The site on acyl-CoA thioester hydrolase from Actinomycetes posed a mixed chemical problem. Its strands and adjoining loops placed nonpolar side chains beside charged groups, hydroxyls and exposed backbone, so a binder had to cover greasy surface without burying polar groups unpaired. All structures and binding outcomes described here were computed predictions, not measurements.

Target sequence: MHEHPVQLRWGDSDAFGHVNHARVLGLLEDARLAMAGPGPGAGIILARLEVDYLRQVHYRVSEHLTVSSTITRLGRSSIGMRQELTQDGEVALRAEMVLVNFDYAADATSPLTDGQRAHWAQWQVD

Starting nanobody (VHH) sequence: QLQLVESGGGLVQAGGSLRLSCTASGRFAIMGWFRQGPGKEREFVARIRWASGRTYYADSVKGRFTISRDNAKNTLYLQMNSLKSEDTAVYYCAAVRFPFFDEEEDFDSWGKGTRVTVSS

Predicted structure:
Amino acid sequence: MHEHPVQLRWGDSDAFGHVNHARVLGLLEDARLAMAGPGPGAGIILARLEVDYLRQVHYRVSEHLTVSSTITRLGRSSIGMRQELTQDGEVALRAEMVLVNFDYAADATSPLTDGQRAHWAQWQVD
Amino acid sequence: QLQLVESGGGLVQAGGSLRLSCTASGRFAIMGWFRQGPGKEREFVARIRWASGRTYYADSVKGRFTISRDNAKNTLYLQMNSLKSEDTAVYYCAAVRFPFFDEEEDFDSWGKGTRVTVSS
């Protein structure tokens, strides 16, 4: 499991004091970028995202929330991932996603390299 | 929801030609042809990206088979030329709804198949 602290900004709140749904997805992306890093984890794009909004996320000054991420599958060119955002010890958002290694010049998916596979496998669960 | 219906199978002499059709109803991004010969695993033949028309072929059929589409009729074609006995198989039309899912395992909509028999 990878755990990433994220911090909300004052401007992320809506008129009701809740963090905007689209901004919450940005927090998940921040965690994925941290997991990818500058090395063999880079170059993977998001192909599919399914999200359950379980609780409203509240903005609080200087609060850090936690994004937990696990790899659920490593395919030939694809990565299955689960992410959860936690506030106050409760899961507020749960996401299931597919990331792909995509070669834009070939207009096709491309196999994960051994380096990419090893990098992402470190967070793989059953 | 996506429905695929193949047609055009039959008996043909080696060296001959045959054209398969597949009519689709529903939404998709990629269509393709797969085949399963007697006692063999199903294998990829060809696929086409619907929007761009870009095509991809298995090595065993390159130069002999042509995949194409008719947007107005929502119909996929496979023109098979210079047929060999090893091309004998049930041919399946298949599709993927989303463009970044182009692996053989990603094809999640399948027709019932059409039989092609190549006699020597």

Residues were numbered sequentially along each chain, not by an antibody scheme. In the starting model, binder Phe100 lay against target Ile45 and Phe102, and binder Phe101 against target Ala47, Arg48 and Val98. Binder Arg49, Arg54 and Tyr56 engaged the target from Ala105 to Asp107, while binder Asp102 and Glu103 between them met target Arg76, Ser77 and Thr109. Each trial was compared with its parent, the best design up to that point.

## Trial 1: F101D

For the F101D variant, predicted affinity declined, and the parent was kept. Binder Phe101 had rested on the target strand residues Ala47, Arg48 and Val98, whereas the variant could not be placed reliably. A short, charged side chain probably suited this largely nonpolar patch poorly.

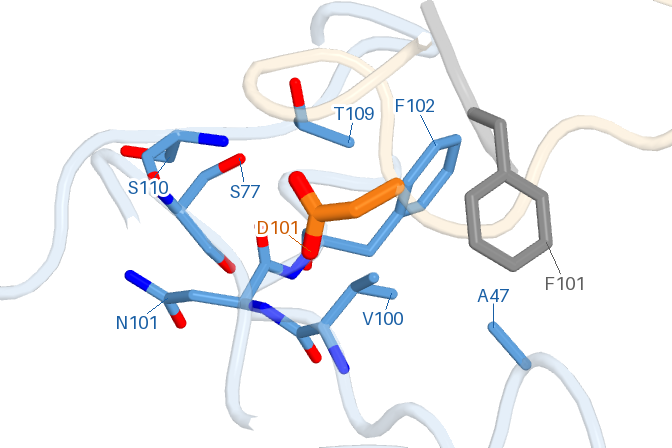
F101D laid onto the parent's pose, with the old side chain gray, the new one orange, and target residues including Ala47, Val100 and Phe102 blue. Here and below, any dashes link polar atoms that lie close in one sampled model; the text goes by what most predictions agree on, which may be fewer bonds.

## Trial 2: F98N

With F98N, interaction with the target was predicted to be favoured, and this variant became the parent. Binder Phe98 had only grazed target Arg48, but asparagine hydrogen-bonded to the backbone of target Ala47. The small amide apparently satisfied a polar group on the strand, which a phenyl ring could not do.

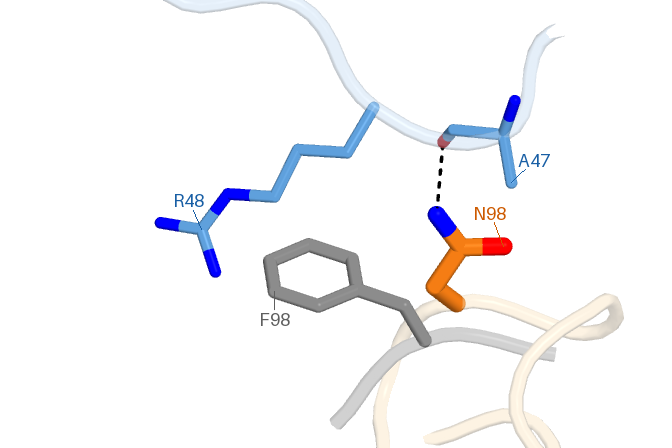
F98N beside target Ala47 and Arg48.

## Trial 3: N98Q

Modelled affinity following N98Q turned out far lower, so binder Asn98 stayed. Its hydrogen bond to the target Ala47 backbone gave way to a complex with no dependable arrangement. Glutamine carries the same amide one methylene farther out, which suggested that reach mattered as well as chemistry.

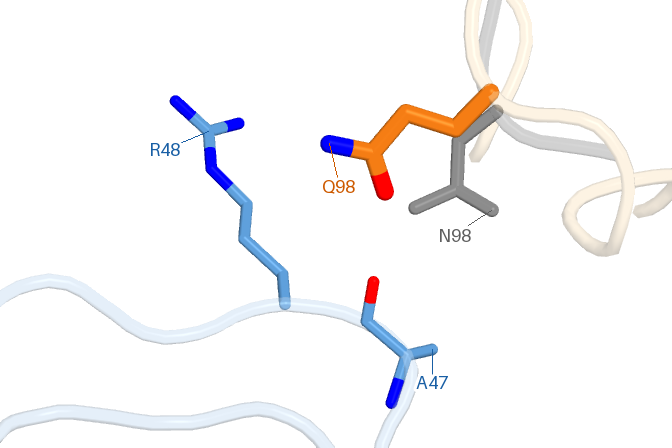
N98Q laid onto the parent's pose, with target Ala47 and Arg48.

## Trial 4: D102G

For D102G, computed affinity fell sharply, and the mutation was dropped. Binder Asp102 had sat against target Thr109, hydrogen-bonding to its backbone and side chain, and the variant's placement was uncertain. Glycine removed the carboxylate and may also have loosened the binder loop.

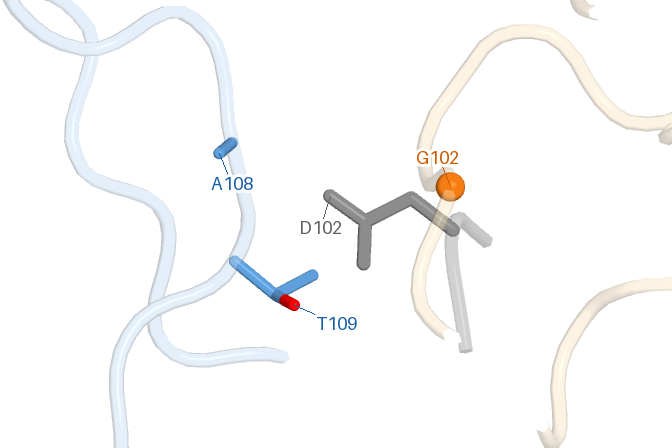
D102G laid onto the parent's pose, with target Ala108 and Thr109.

## Trial 5: F101L

Under F101L, predicted binding was essentially unaffected, and the parent retained Phe101. Leucine still covered target Ala47, Arg48 and Val98 but no longer reached Val100, while binder Glu105 gained a salt bridge to target Arg73. Together with F101D, this suggested that the position needed nonpolar bulk more than an aromatic ring.

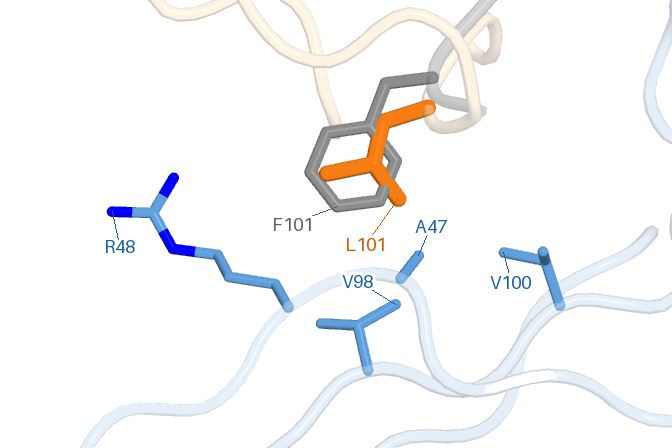
F101L beside target Ala47, Arg48, Val98 and Val100.

## Trial 6: R47T

Predicted affinity after R47T was much lower, and the parent stood. Binder Arg47 had made only glancing contact with target Ala108, yet the threonine variant had no reliable binding position. The direct contacts did not explain so large a loss.

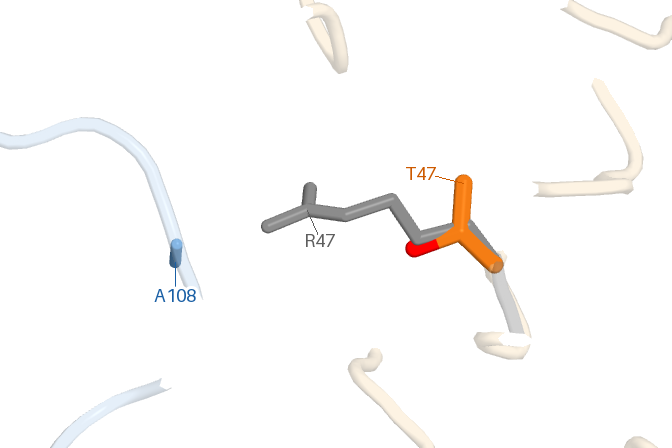
R47T laid onto the parent's pose, with target Ala108.

## Trial 7: D106F

For the D106F variant, modelled affinity improved greatly, and the new parent carried F98N/D106F. Binder Asp106 had lacked any persistent contact with the target, whereas phenylalanine settled against target Ser78 and Val98. Binder Glu105 also gained a salt bridge to target Arg73. That bridge had appeared with F101L without a net benefit, so the added cover over the strands seemed the likelier cause.

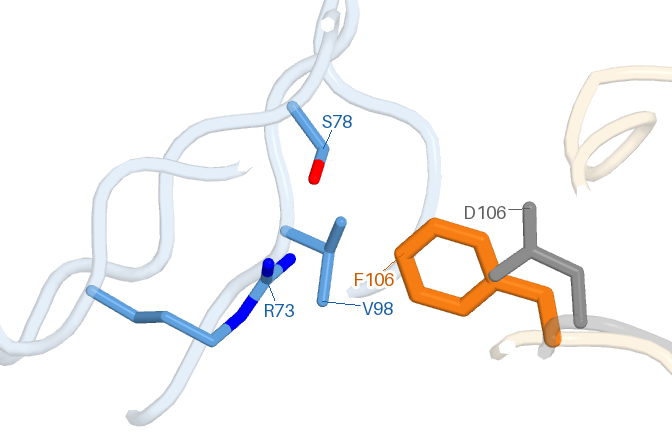
D106F beside target Arg73, Ser78 and Val98.

## Trial 8: E103G

With E103G, the computed interaction was strongly disfavoured, and the parent was retained. Binder Glu103 had lain along target Arg76, forming a salt bridge with it and a hydrogen bond to target Ser77. Glycine has no side chain to supply these, which plausibly explained why the variant could not be positioned with confidence.

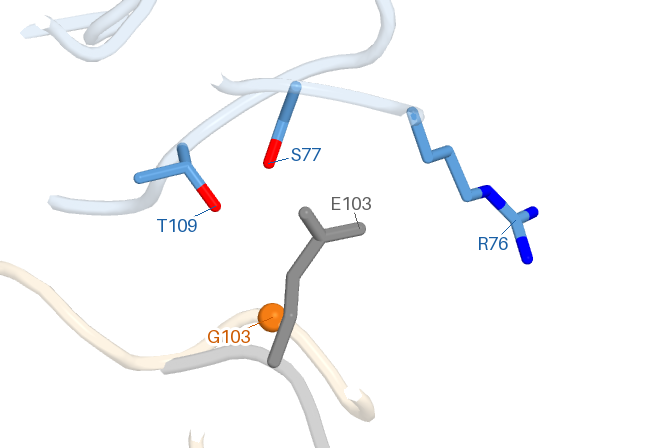
E103G beside target Arg76, Ser77 and Thr109.

## Trial 9: D102T

Expected affinity following D102T turned out far lower, so binder Asp102 remained. Threonine preserved the hydrogen bonds to target Thr109 but not the close packing, and binder Arg54 lost its packing against target Ala106. New hydrogen bonds from binder Tyr56 to target Asp107 and from binder Glu103 to target Thr109 did not compensate. Aspartate's shape or charge apparently mattered beyond hydrogen bonding.

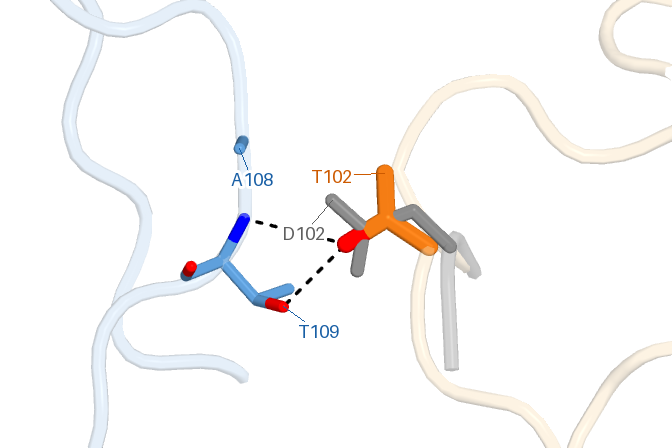
D102T beside target Ala108 and Thr109.

## Trial 10: R54F

For R54F, predicted affinity declined steeply, and the mutation was discarded. Binder Arg54 had hydrogen-bonded to the backbone of target Ala105 and Ala106 and leaned on Ala106 and Asp107. Phenylalanine merely brushed target Ala106. The exposed backbone of this loop probably called for a flexible hydrogen-bond donor.

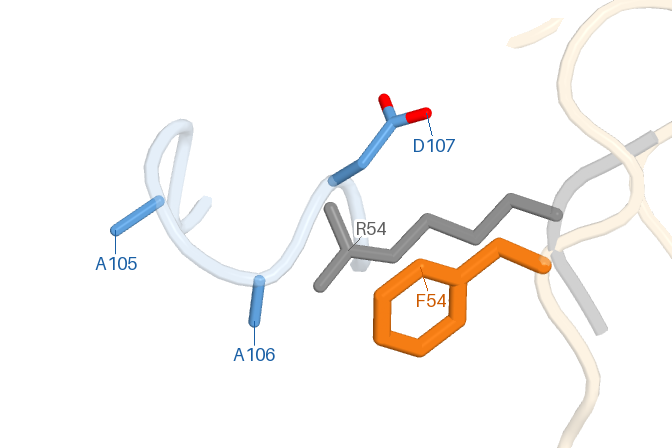
R54F beside target Ala105, Ala106 and Asp107.

## Trial 11: R49E

Under R49E, modelled binding was heavily disfavoured, leaving the parent unchanged. Binder Arg49 had held target Asp107 through a salt bridge, a backbone hydrogen bond and packing, but glutamate made no lasting contact. Binder Arg54 also lost contacts along target Ala105 to Asp107, and binder Arg47 came near the like-charged target Arg76. Charge reversal beside an aspartate likely unsettled this region, outweighing the new packing of binder Phe100 against target Ala47 and Val100.

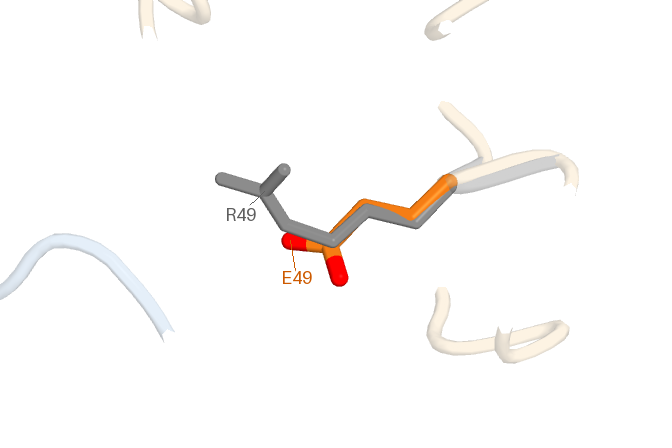
R49E with the parent laid onto the new pose and no target residue near enough to be drawn.

## Trial 12: E103D

Computed affinity after E103D was lower, and binder Glu103 was kept. Aspartate maintained the salt bridge to target Arg76 and the hydrogen bond to target Ser77, and binder Glu105 gained a hydrogen bond to target Ser78. However, the shorter acid no longer lay against the arginine, suggesting that glutamate's extra methylene provided useful packing.

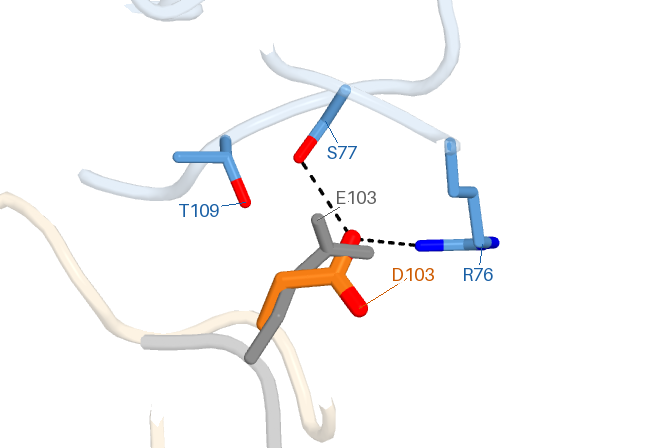
E103D beside target Arg76, Ser77 and Thr109.

## Trial 13: Y56R

For the Y56R variant, expected affinity dropped sharply, and the parent stood. Binder Tyr56 had hydrogen-bonded to the backbone of target Ala106 and Asp107 and covered Ala108. Arginine gave up these contacts and brought positive charge near target Arg76, probably adding repulsion. Binder Phe101 also lost contact with target Val100, and additional contacts made by binder Phe100 and Glu103 did not offset the losses.

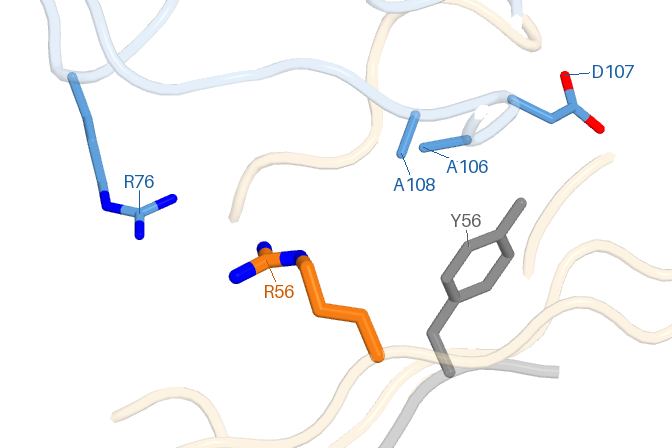
Y56R beside target Arg76, Ala106, Asp107 and Ala108.

## Trial 14: N98V

With N98V, interaction was predicted to be disfavoured, and the mutation was not kept. Valine lost the hydrogen bond to the target Ala47 backbone and only skimmed target Ala47 and Arg48. Like the original phenylalanine, it has no polar side-chain group, consistent with a preference for a short hydrogen-bonding residue.

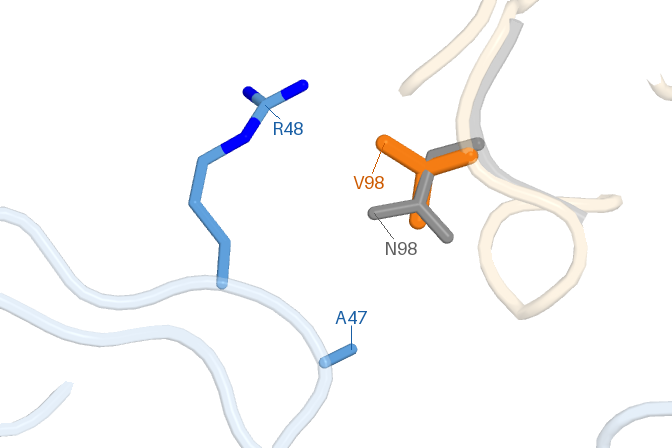
N98V beside target Ala47 and Arg48.

## Trial 15: D102E

Modelled affinity following D102E turned out far lower, and the parent was retained. Glutamate reproduced aspartate's contacts with target Thr109, and binder Phe100 gained packing against target Ala47 and Val100. However, binder Arg54 lost its hydrogen bond to target Ala105 and its packing against target Asp107, while binder Phe101 lost contact with target Val100. Accommodating the longer acid may have shifted the binder at the expense of other contacts.

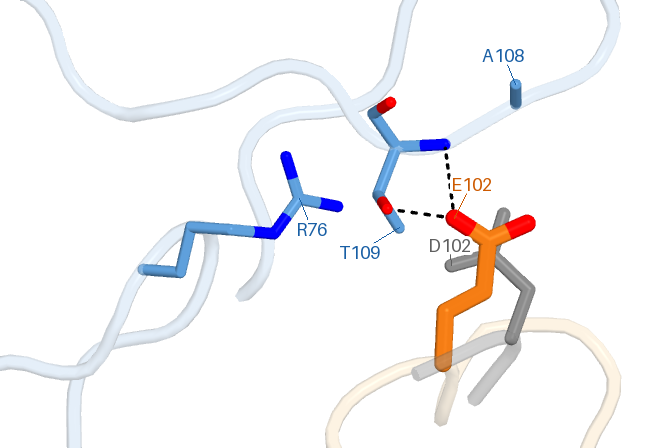
D102E beside target Arg76, Ala108 and Thr109.

## Final design and target preferences

The best design overall was F98N/D106F. It was predicted to bind far better than the start, with moderate confidence in the modelled interface.

Final sequence: QLQLVESGGGLVQAGGSLRLSCTASGRFAIMGWFRQGPGKEREFVARIRWASGRTYYADSVKGRFTISRDNAKNTLYLQMNSLKSEDTAVYYCAAVRNPFFDEEEFFDSWGKGTRVTVSS

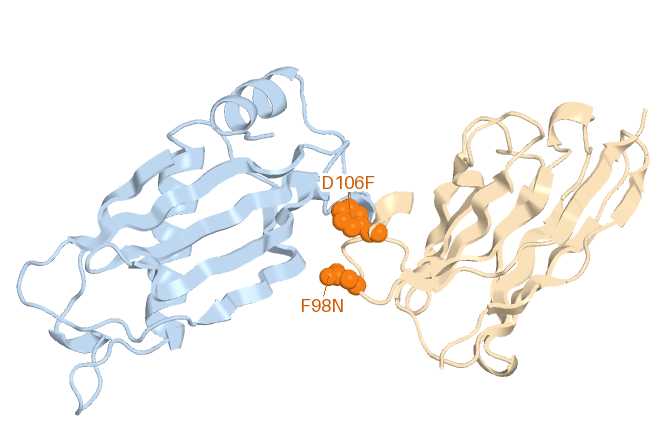
The final complex, with the target pale blue, the binder pale orange and the F98N/D106F side chains as orange spheres.

The predictions favoured nonpolar cover over the target strands, supplied by binder Phe100, Phe101 and Phe106. Leucine served about equally at position 101, and position 100 was not varied. Beside this patch, they favoured the short amide of binder Asn98 against the target Ala47 backbone.

Along target Ala105 to Ala108, the preferred binder residues were the hydrogen-bond donors Arg49, Arg54 and Tyr56, with Arg49 countering the charge of target Asp107. Acids were favoured at specific lengths: binder Asp102 for target Thr109, and binder Glu103 for target Arg76 and Ser77.

On the binder, the predictions argued against acids at 49 or 101, phenylalanine at 54, arginine at 56, and longer or nonpolar residues at 98. They also disfavoured removing or resizing the acids at 102 and 103, and exchanging Arg47 for threonine despite its slight contact with the target.